Interviewer: The target is a DUF192 domain-containing protein: MPVIVCATNESKGQVLAPRVRVASSLWARSKGLLGTASLPPEEGLWLKPCRSIHTFFMRFPIDVLFLDGQGRVLSKATVAPWKMSGWKRQAAGALELTAGTLERTHTEIGDRITFSRMED

The starting design is an antibody Fv: VH: EVQLVESGGGVVQPGGSLRLSCAASGFTFSKFPMHWVRQAPGKGLEWVSVIYPGGYYKYYADSVKGRFSISRDDSKNSLYLQMNSLRTEDTALYYCAKLPEIIIDMDGKEKVQPGVWGQGTTVTVSS VL: QSVLTQPPSASGTPGQRVTISCSGSSSNIGSNGVNWYQQLPGTAPKLLIYSNNNRPSGVPDRFSGSKSGTSASLAISGLQSEDEADYYCAARDGYFLRVFGGGTKLTVL

Computed backbone of the complex, before any changes:
Amino acid sequence: MPVIVCATNESKGQVLAPRVRVASSLWARSKGLLGTASLPPEEGLWLKPCRSIHTFFMRFPIDVLFLDGQGRVLSKATVAPWKMSGWKRQAAGALELTAGTLERTHTEIGDRITFSRMED
Amino acid sequence: EVQLVESGGGVVQPGGSLRLSCAASGFTFSKFPMHWVRQAPGKGLEWVSVIYPGGYYKYYADSVKGRFSISRDDSKNSLYLQMNSLRTEDTALYYCAKLPEIIIDMDGKEKVQPGVWGQGTTVTVSS
Amino acid sequence: QSVLTQPPSASGTPGQRVTISCSGSSSNIGSNGVNWYQQLPGTAPKLLIYSNNNRPSGVPDRFSGSKSGTSASLAISGLQSEDEADYYCAARDGYFLRVFGGGTKLTVL
């Protein structure tokens, strides 16, 4: 059963997405959002470990954060379909969100992202 | 010394309105989802609503959807519940609560954050 | 009507083991972890068990929980008089909602 978490920008007091799937196995990270027709605003994908992402075969843009080992934002972008990020040497993971999320939450480089789940 | 203190309860007629408040102290209120849970006299617990940090995401039990509105003011460490179109079955002790969460670090290590409940504020809906 | 079904009462004598059941469905207990709460008379609920079988700090090890399919169970071994309380199971229903059991009044004879 996939682990589902809430991703919160602690620095801004804003939830990025309350229903984020965690992809930590090689298969889950490789699959990513493939086969997904859309990404609802409540949903996201946290790839860990991850230093690069691509949007090949995707049909919609996404917002992407690269995070360091303490959950700090190293880079942020809105990525169109059929693109590839650069290699983020310091990244411990990537967080993929519905496009427009970073603007709504005012998320900036250096912000602290935390992950939690409501138990049960 | 984490505390949640509810207020705003009272006696109202069916169809009336009340606004409950909850003052939080001793923790960083803006980091956590906040909940209302109620307990009718002599009955069990019933979850009412949740609001997430920033207030963008809110969810309600079916029994109150469309009648109750949850809100928060993070600058005042305060949680609110606006209750409209009240019915006799809404009679209950209303708790403000921070429910348990598991914090997950970038390495996947988990730490439980325990919950906190207030003492409740009583709402009585009767003719 | 509570979404999760518990027996309305249970009893035991000091030193006994008592179990309290909680029955749900695939959308709640079947898919999500189960918490247990203790409510002493006149007080707010207190968390006893989270994620099916974990105890928070300060909860004695004589309290234990388990889950199988769409059902969960709280066990109290070495029953003591201060365990006389109401006990509630809780779970998410779907993803964003929460549900409680109707509660079980435990009497220590």

Where does it sit?

Designer: VH CDR-H2 lies against the target strand around G13 and V15, while CDR-H3 follows target F115 toward the acidic tail, E119 and D120. VL meets that tail and target P18 and R19. Numbering is sequential along each chain. All structures and binding effects here are predicted, not measured.

Interviewer: Is the VH Y59E/VL N35D mutant predicted to bind more tightly or loosely than the start?

Designer: Far more loosely. Originally, VL N35 rests against target D120 and VH Y59 grazes target P18 and E42. The mutant cannot be placed reliably, but both swaps put negative charge near target acids, so repulsion is plausible.

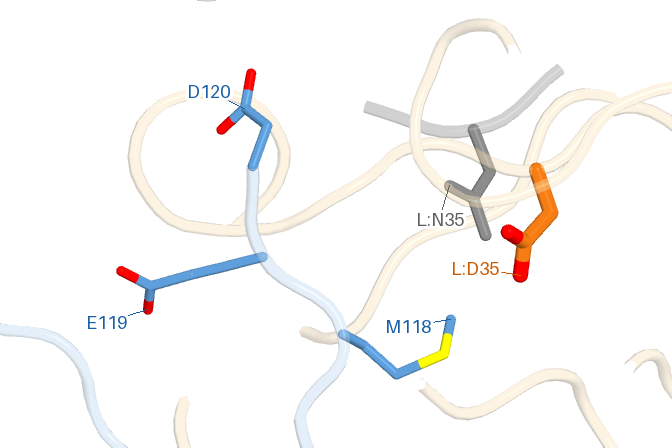
VL N35D is shown by target M118, E119 and D120, with the old side chain gray, the new orange and the target blue. In every panel, a dashed line is a polar contact in that particular model; the text follows the consensus of the predictions, so the two can differ.

Interviewer: Does VH M106G/VL F96Y push predicted affinity up or down?

Designer: Down. VH M106 nestles among target W46, L67, G69, G71, A92 and F115, whereas glycine only brushes G69. VL Y96 keeps the phenylalanine's partners, so vacating that largely hydrophobic patch is the likelier cause.

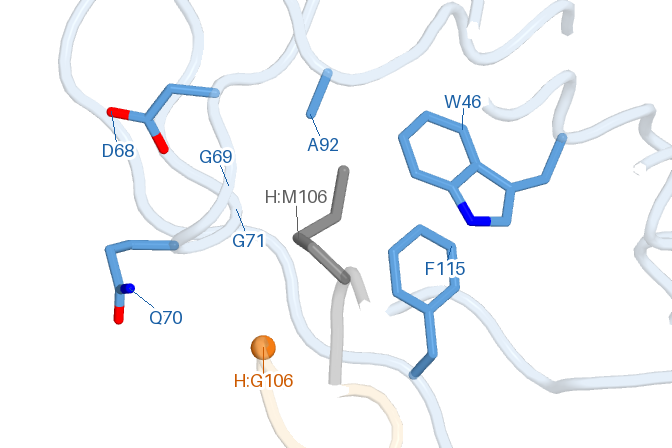
VH M106G is shown with target W46, G69, A92 and F115.

Interviewer: Is VH G54D/Y56V expected to improve on the start?

Designer: No, it is a step backward. VH G54 makes a backbone hydrogen bond with target G13. Aspartate instead contacts target Q14 and V15, and the backbone bond between VH P53 and target V15 disappears. Valine also gives up the tyrosine's contact with target R104, so either swap could be responsible.

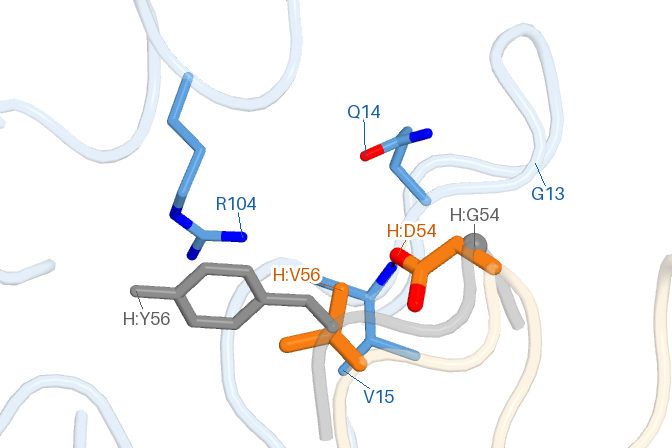
VH G54D/Y56V is shown with target G13, Q14, V15 and R104.

Interviewer: Is VH G54A/Y57P modelled as a tighter or looser binder?

Designer: Much looser, with no dependable placement. VH Y57 normally lies against target V15, P18 and E42 and hydrogen-bonds to P41 and R104. Proline removes that aromatic surface and may distort the loop, while alanine may disturb the bond from VH G54 to target G13.

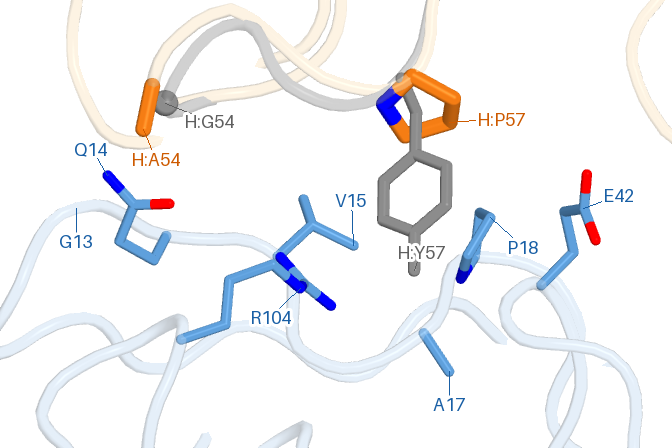
VH G54A/Y57P is laid onto the earlier pose beside target G13, V15, P18, E42 and R104.

Interviewer: Which way does VH L99F/E101I move computed affinity?

Designer: Up, making this the best design so far. VH I101 keeps the glutamate's contact with target M118 and adds S116, although VH I104 loses target V5 and W46. Shedding a negative charge near the acidic tail may help. Neither residue at VH 99 touches the target steadily, but the swaps' contributions cannot be separated. Both carry forward.

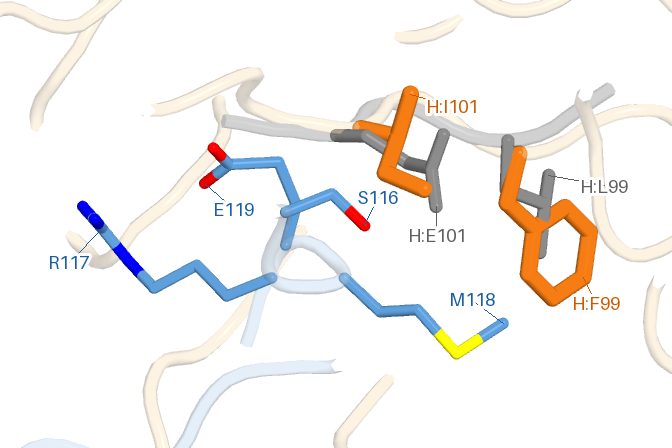
VH L99F/E101I is shown with target S116 through E119.

Interviewer: Is VH P53L/VL N35H a predicted improvement on that design?

Designer: No, a setback. Leucine spreads across target T8, G13, Q14 and V15 but lacks the proline's backbone bond to V15. VL H35 turns a glancing contact with the tail into a hydrogen bond to target E119, while VL Y95 loses target I4 and P18. The added contacts apparently fail to repay the losses.

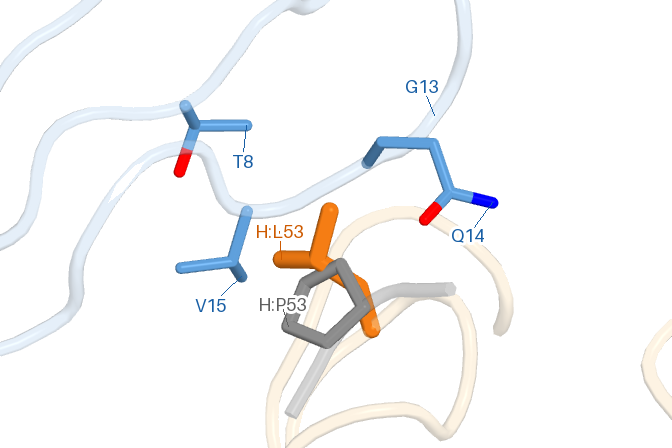
VH P53L is shown with target T8, G13, Q14 and V15.

Interviewer: Against the best design so far, is VH P53L/Y56H predicted to be tighter or looser?

Designer: Looser. Histidine preserves the tyrosine's contact with target R104, but leucine again forfeits the backbone bond to target V15. That repetition suggests proline's rigid ring holds the loop in register, though leucine is never tested alone.

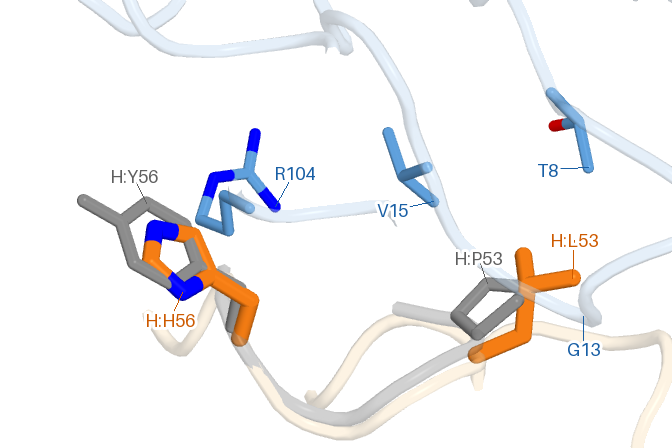
VH P53L/Y56H is shown with target T8, G13, V15 and R104.

Interviewer: Does VH I103D/VL Y95Q raise or lower modelled affinity?

Designer: Neither, it seems, so it is not kept. VH 103 only skims target F115 and S116 with either side chain. VL Q95 retains target R19 but loses the tyrosine's contact with I4 and hydrogen bond to P18, suggesting those contribute little.

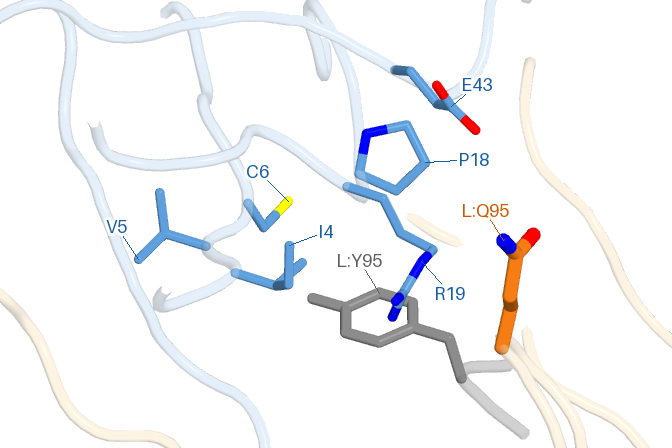
VL Y95Q is shown with target I4, P18 and R19.

Interviewer: Do the predictions make VH G54I/VL A90I an improvement?

Designer: No, a large step backward. VH I54 touches target G13 and Q14, but the backbone bonds to target G13 and V15 both vanish. A branched side chain probably prevents the close approach glycine allows. VL 90 has no steady target contact either way, though added bulk there could disturb the antibody itself.

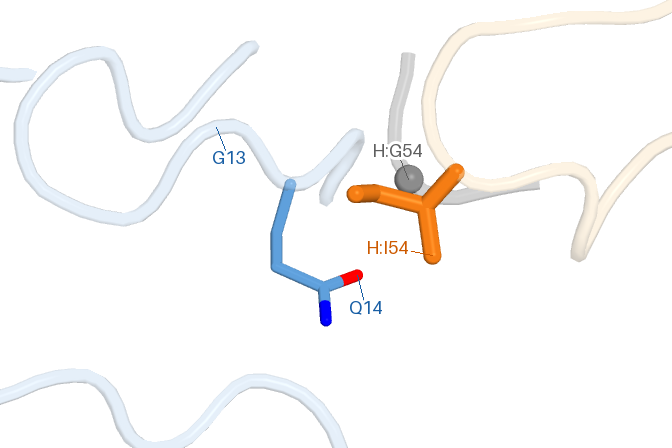
VH G54I is shown with target G13 and Q14.

Interviewer: Should we expect tighter or looser binding from VH Y52F/G54N?

Designer: Looser, by prediction. Phenylalanine keeps target C6, V15 and M118 and adds P18. Asparagine hydrogen-bonds to target Q14, yet the same backbone bonds disappear. A polar side chain seems a poor substitute for main-chain pairing here.

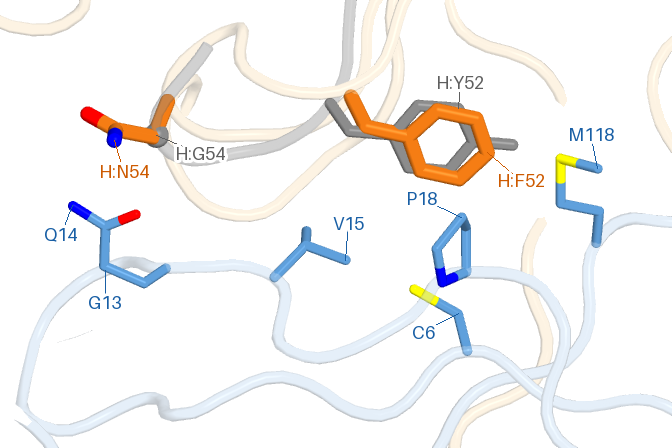
VH Y52F/G54N is shown with target C6, G13, Q14, V15, P18 and M118.

Interviewer: Does VH G54L/I102K send predicted affinity up or down?

Designer: Down, and the antibody sits differently. VH 54 leaves target G13 for P18. VH 102 moves its backbone bond from target R117 to E119, where lysine also forms a salt bridge. That charge pair apparently cannot compensate for losing the original alignment.

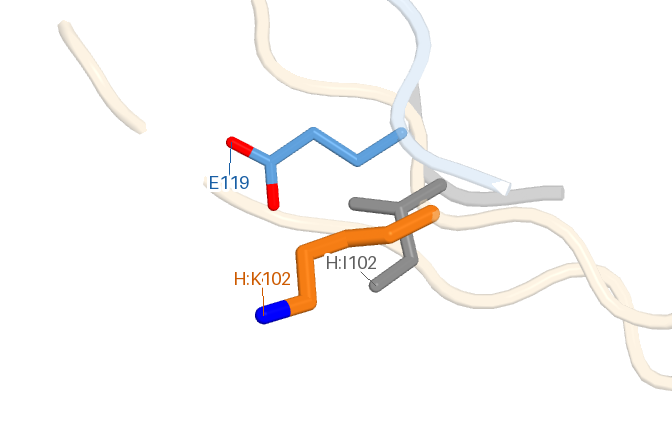
VH I102K is shown by target E119, with the old binder laid onto the new pose.

Interviewer: Is VH Y57D/D105W computed to beat the best design so far?

Designer: No, it falls far behind, with no trustworthy pose. Aspartate removes the ring lying against target V15, P18 and P41 and may repel E42. VH D105 only grazes target W46, and what tryptophan does there is unknown.

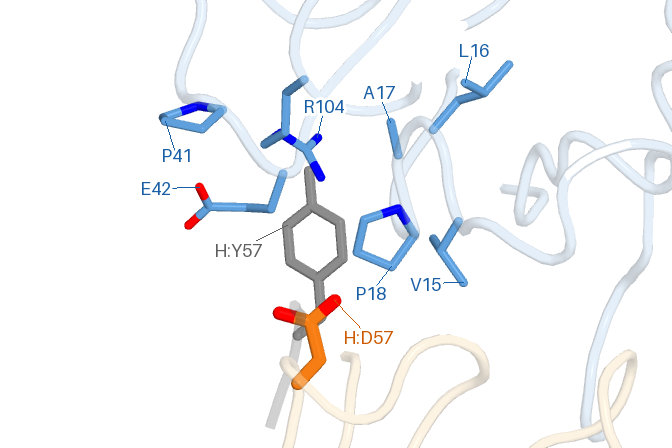
VH Y57D is shown with target V15, P18, P41, E42 and R104.

Interviewer: Is the VH P33R/Y57F mutant tighter or looser in the predictions?

Designer: Tighter, and both swaps carry forward. Where proline simply touches target M118, arginine hydrogen-bonds to target S116 and the backbones of R117 and M118, and forms a salt bridge with D120. VH H35 and F99 now engage target D120 too. Phenylalanine keeps the tyrosine's packing without its hydrogen bonds. Arginine's fit to the acidic tail is the likely gain, though the swaps come together.

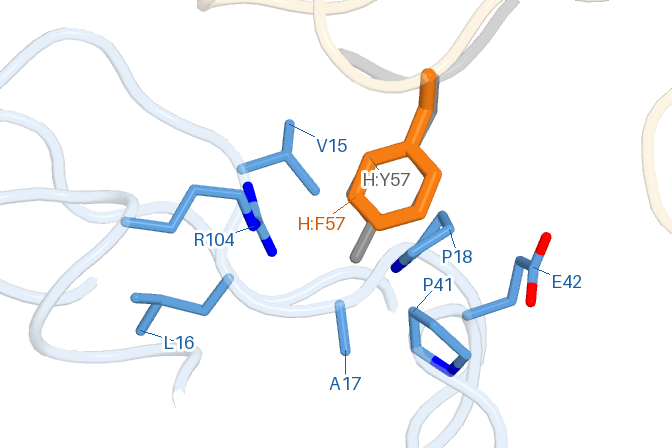
VH Y57F is shown with target V15, P18, P41, E42 and R104.

Interviewer: Which direction does expected affinity take with VH R33A/K109R?

Designer: Down. Alanine loses the arginine's whole network, and the bond from VH H35 to target D120 goes too. VH 109 makes no lasting target contact before or after, which supports the inference that VH R33 matters.

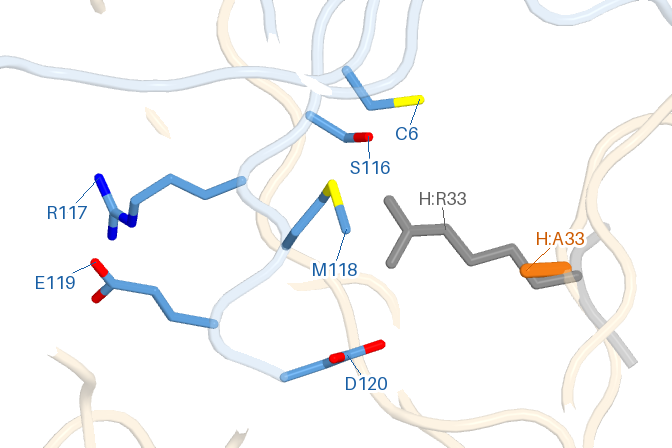
VH R33A is shown with target S116 through D120.

Interviewer: Is VH P100F alone a predicted improvement?

Designer: No, roughly equal, so proline stays. Both residues merely brush target D120, and the aromatic ring finds no new partner.

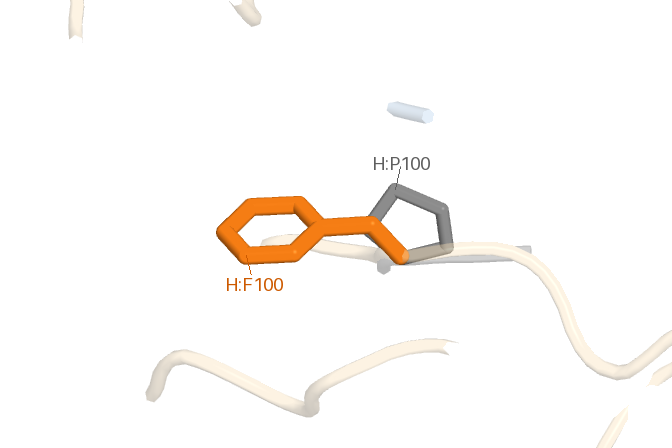
VH P100F is shown with the old binder laid onto the new pose and no target residue near enough to draw.

Interviewer: Is VH P100Y modelled to bind more tightly or loosely than the best design so far?

Designer: More tightly, so it is kept. Tyrosine settles against target E119 and D120, and VL S51 gains a hydrogen bond to target E119 as VL R92 loses contact with it. Since phenylalanine brings no gain, the hydroxyl probably matters, perhaps by suiting these polar surroundings, although it shows no hydrogen bond to the target.

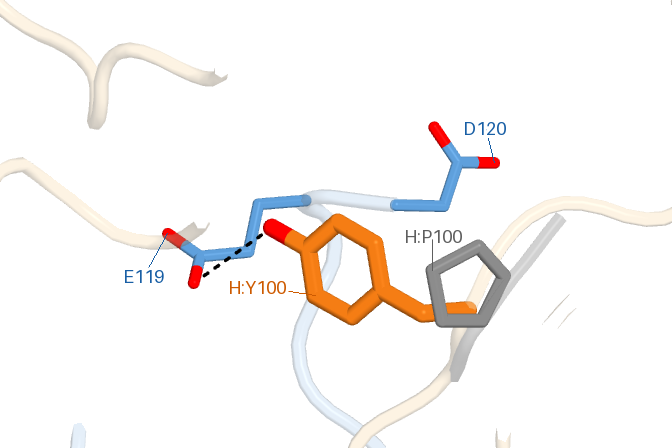
VH P100Y is shown with target E119 and D120.

Interviewer: Which design comes out best overall?

Designer: VH P33R/Y57F/L99F/P100Y/E101I, with VL unchanged. It is predicted to bind far better than the start, with a confidently modelled interface: VH: EVQLVESGGGVVQPGGSLRLSCAASGFTFSKFRMHWVRQAPGKGLEWVSVIYPGGYFKYYADSVKGRFSISRDDSKNSLYLQMNSLRTEDTALYYCAKFYIIIIDMDGKEKVQPGVWGQGTTVTVSS VL: QSVLTQPPSASGTPGQRVTISCSGSSSNIGSNGVNWYQQLPGTAPKLLIYSNNNRPSGVPDRFSGSKSGTSASLAISGLQSEDEADYYCAARDGYFLRVFGGGTKLTVL

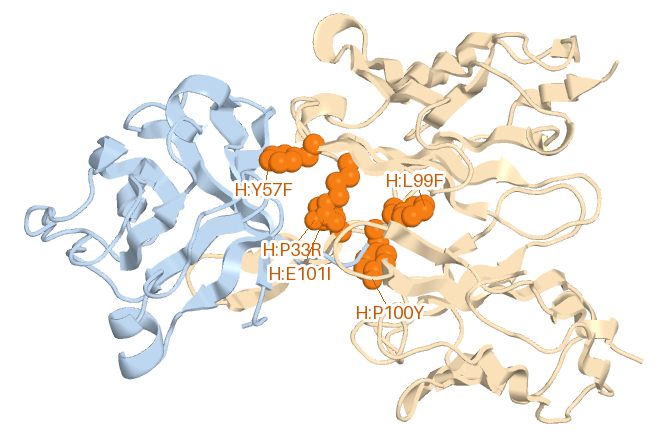
The final complex shows the target pale blue, the binder pale orange and the changed side chains as orange spheres.

Interviewer: What does this target want from a binder?

Designer: Along the target's tail, the predictions favor arginine at VH 33 to pair with target D120, tyrosine at VH 100, and the hydrophobic combination of VH F99 and I101. They also favor keeping the backbone bonds from VH P53 and G54 to target V15 and G13, and from VH I102 and I104 to target R117 and F115. VH 57 appears to need an aromatic ring, with the hydroxyl optional, and VH 106 a hydrophobic side chain like methionine that reaches target W46 and F115.

They disfavor new acids near target E42 or D120, leucine at VH 53, and every replacement tried for VH G54. Those warnings are inferred from paired swaps, but extra side-chain contacts repeatedly fail to make up for lost backbone pairing with the target strand.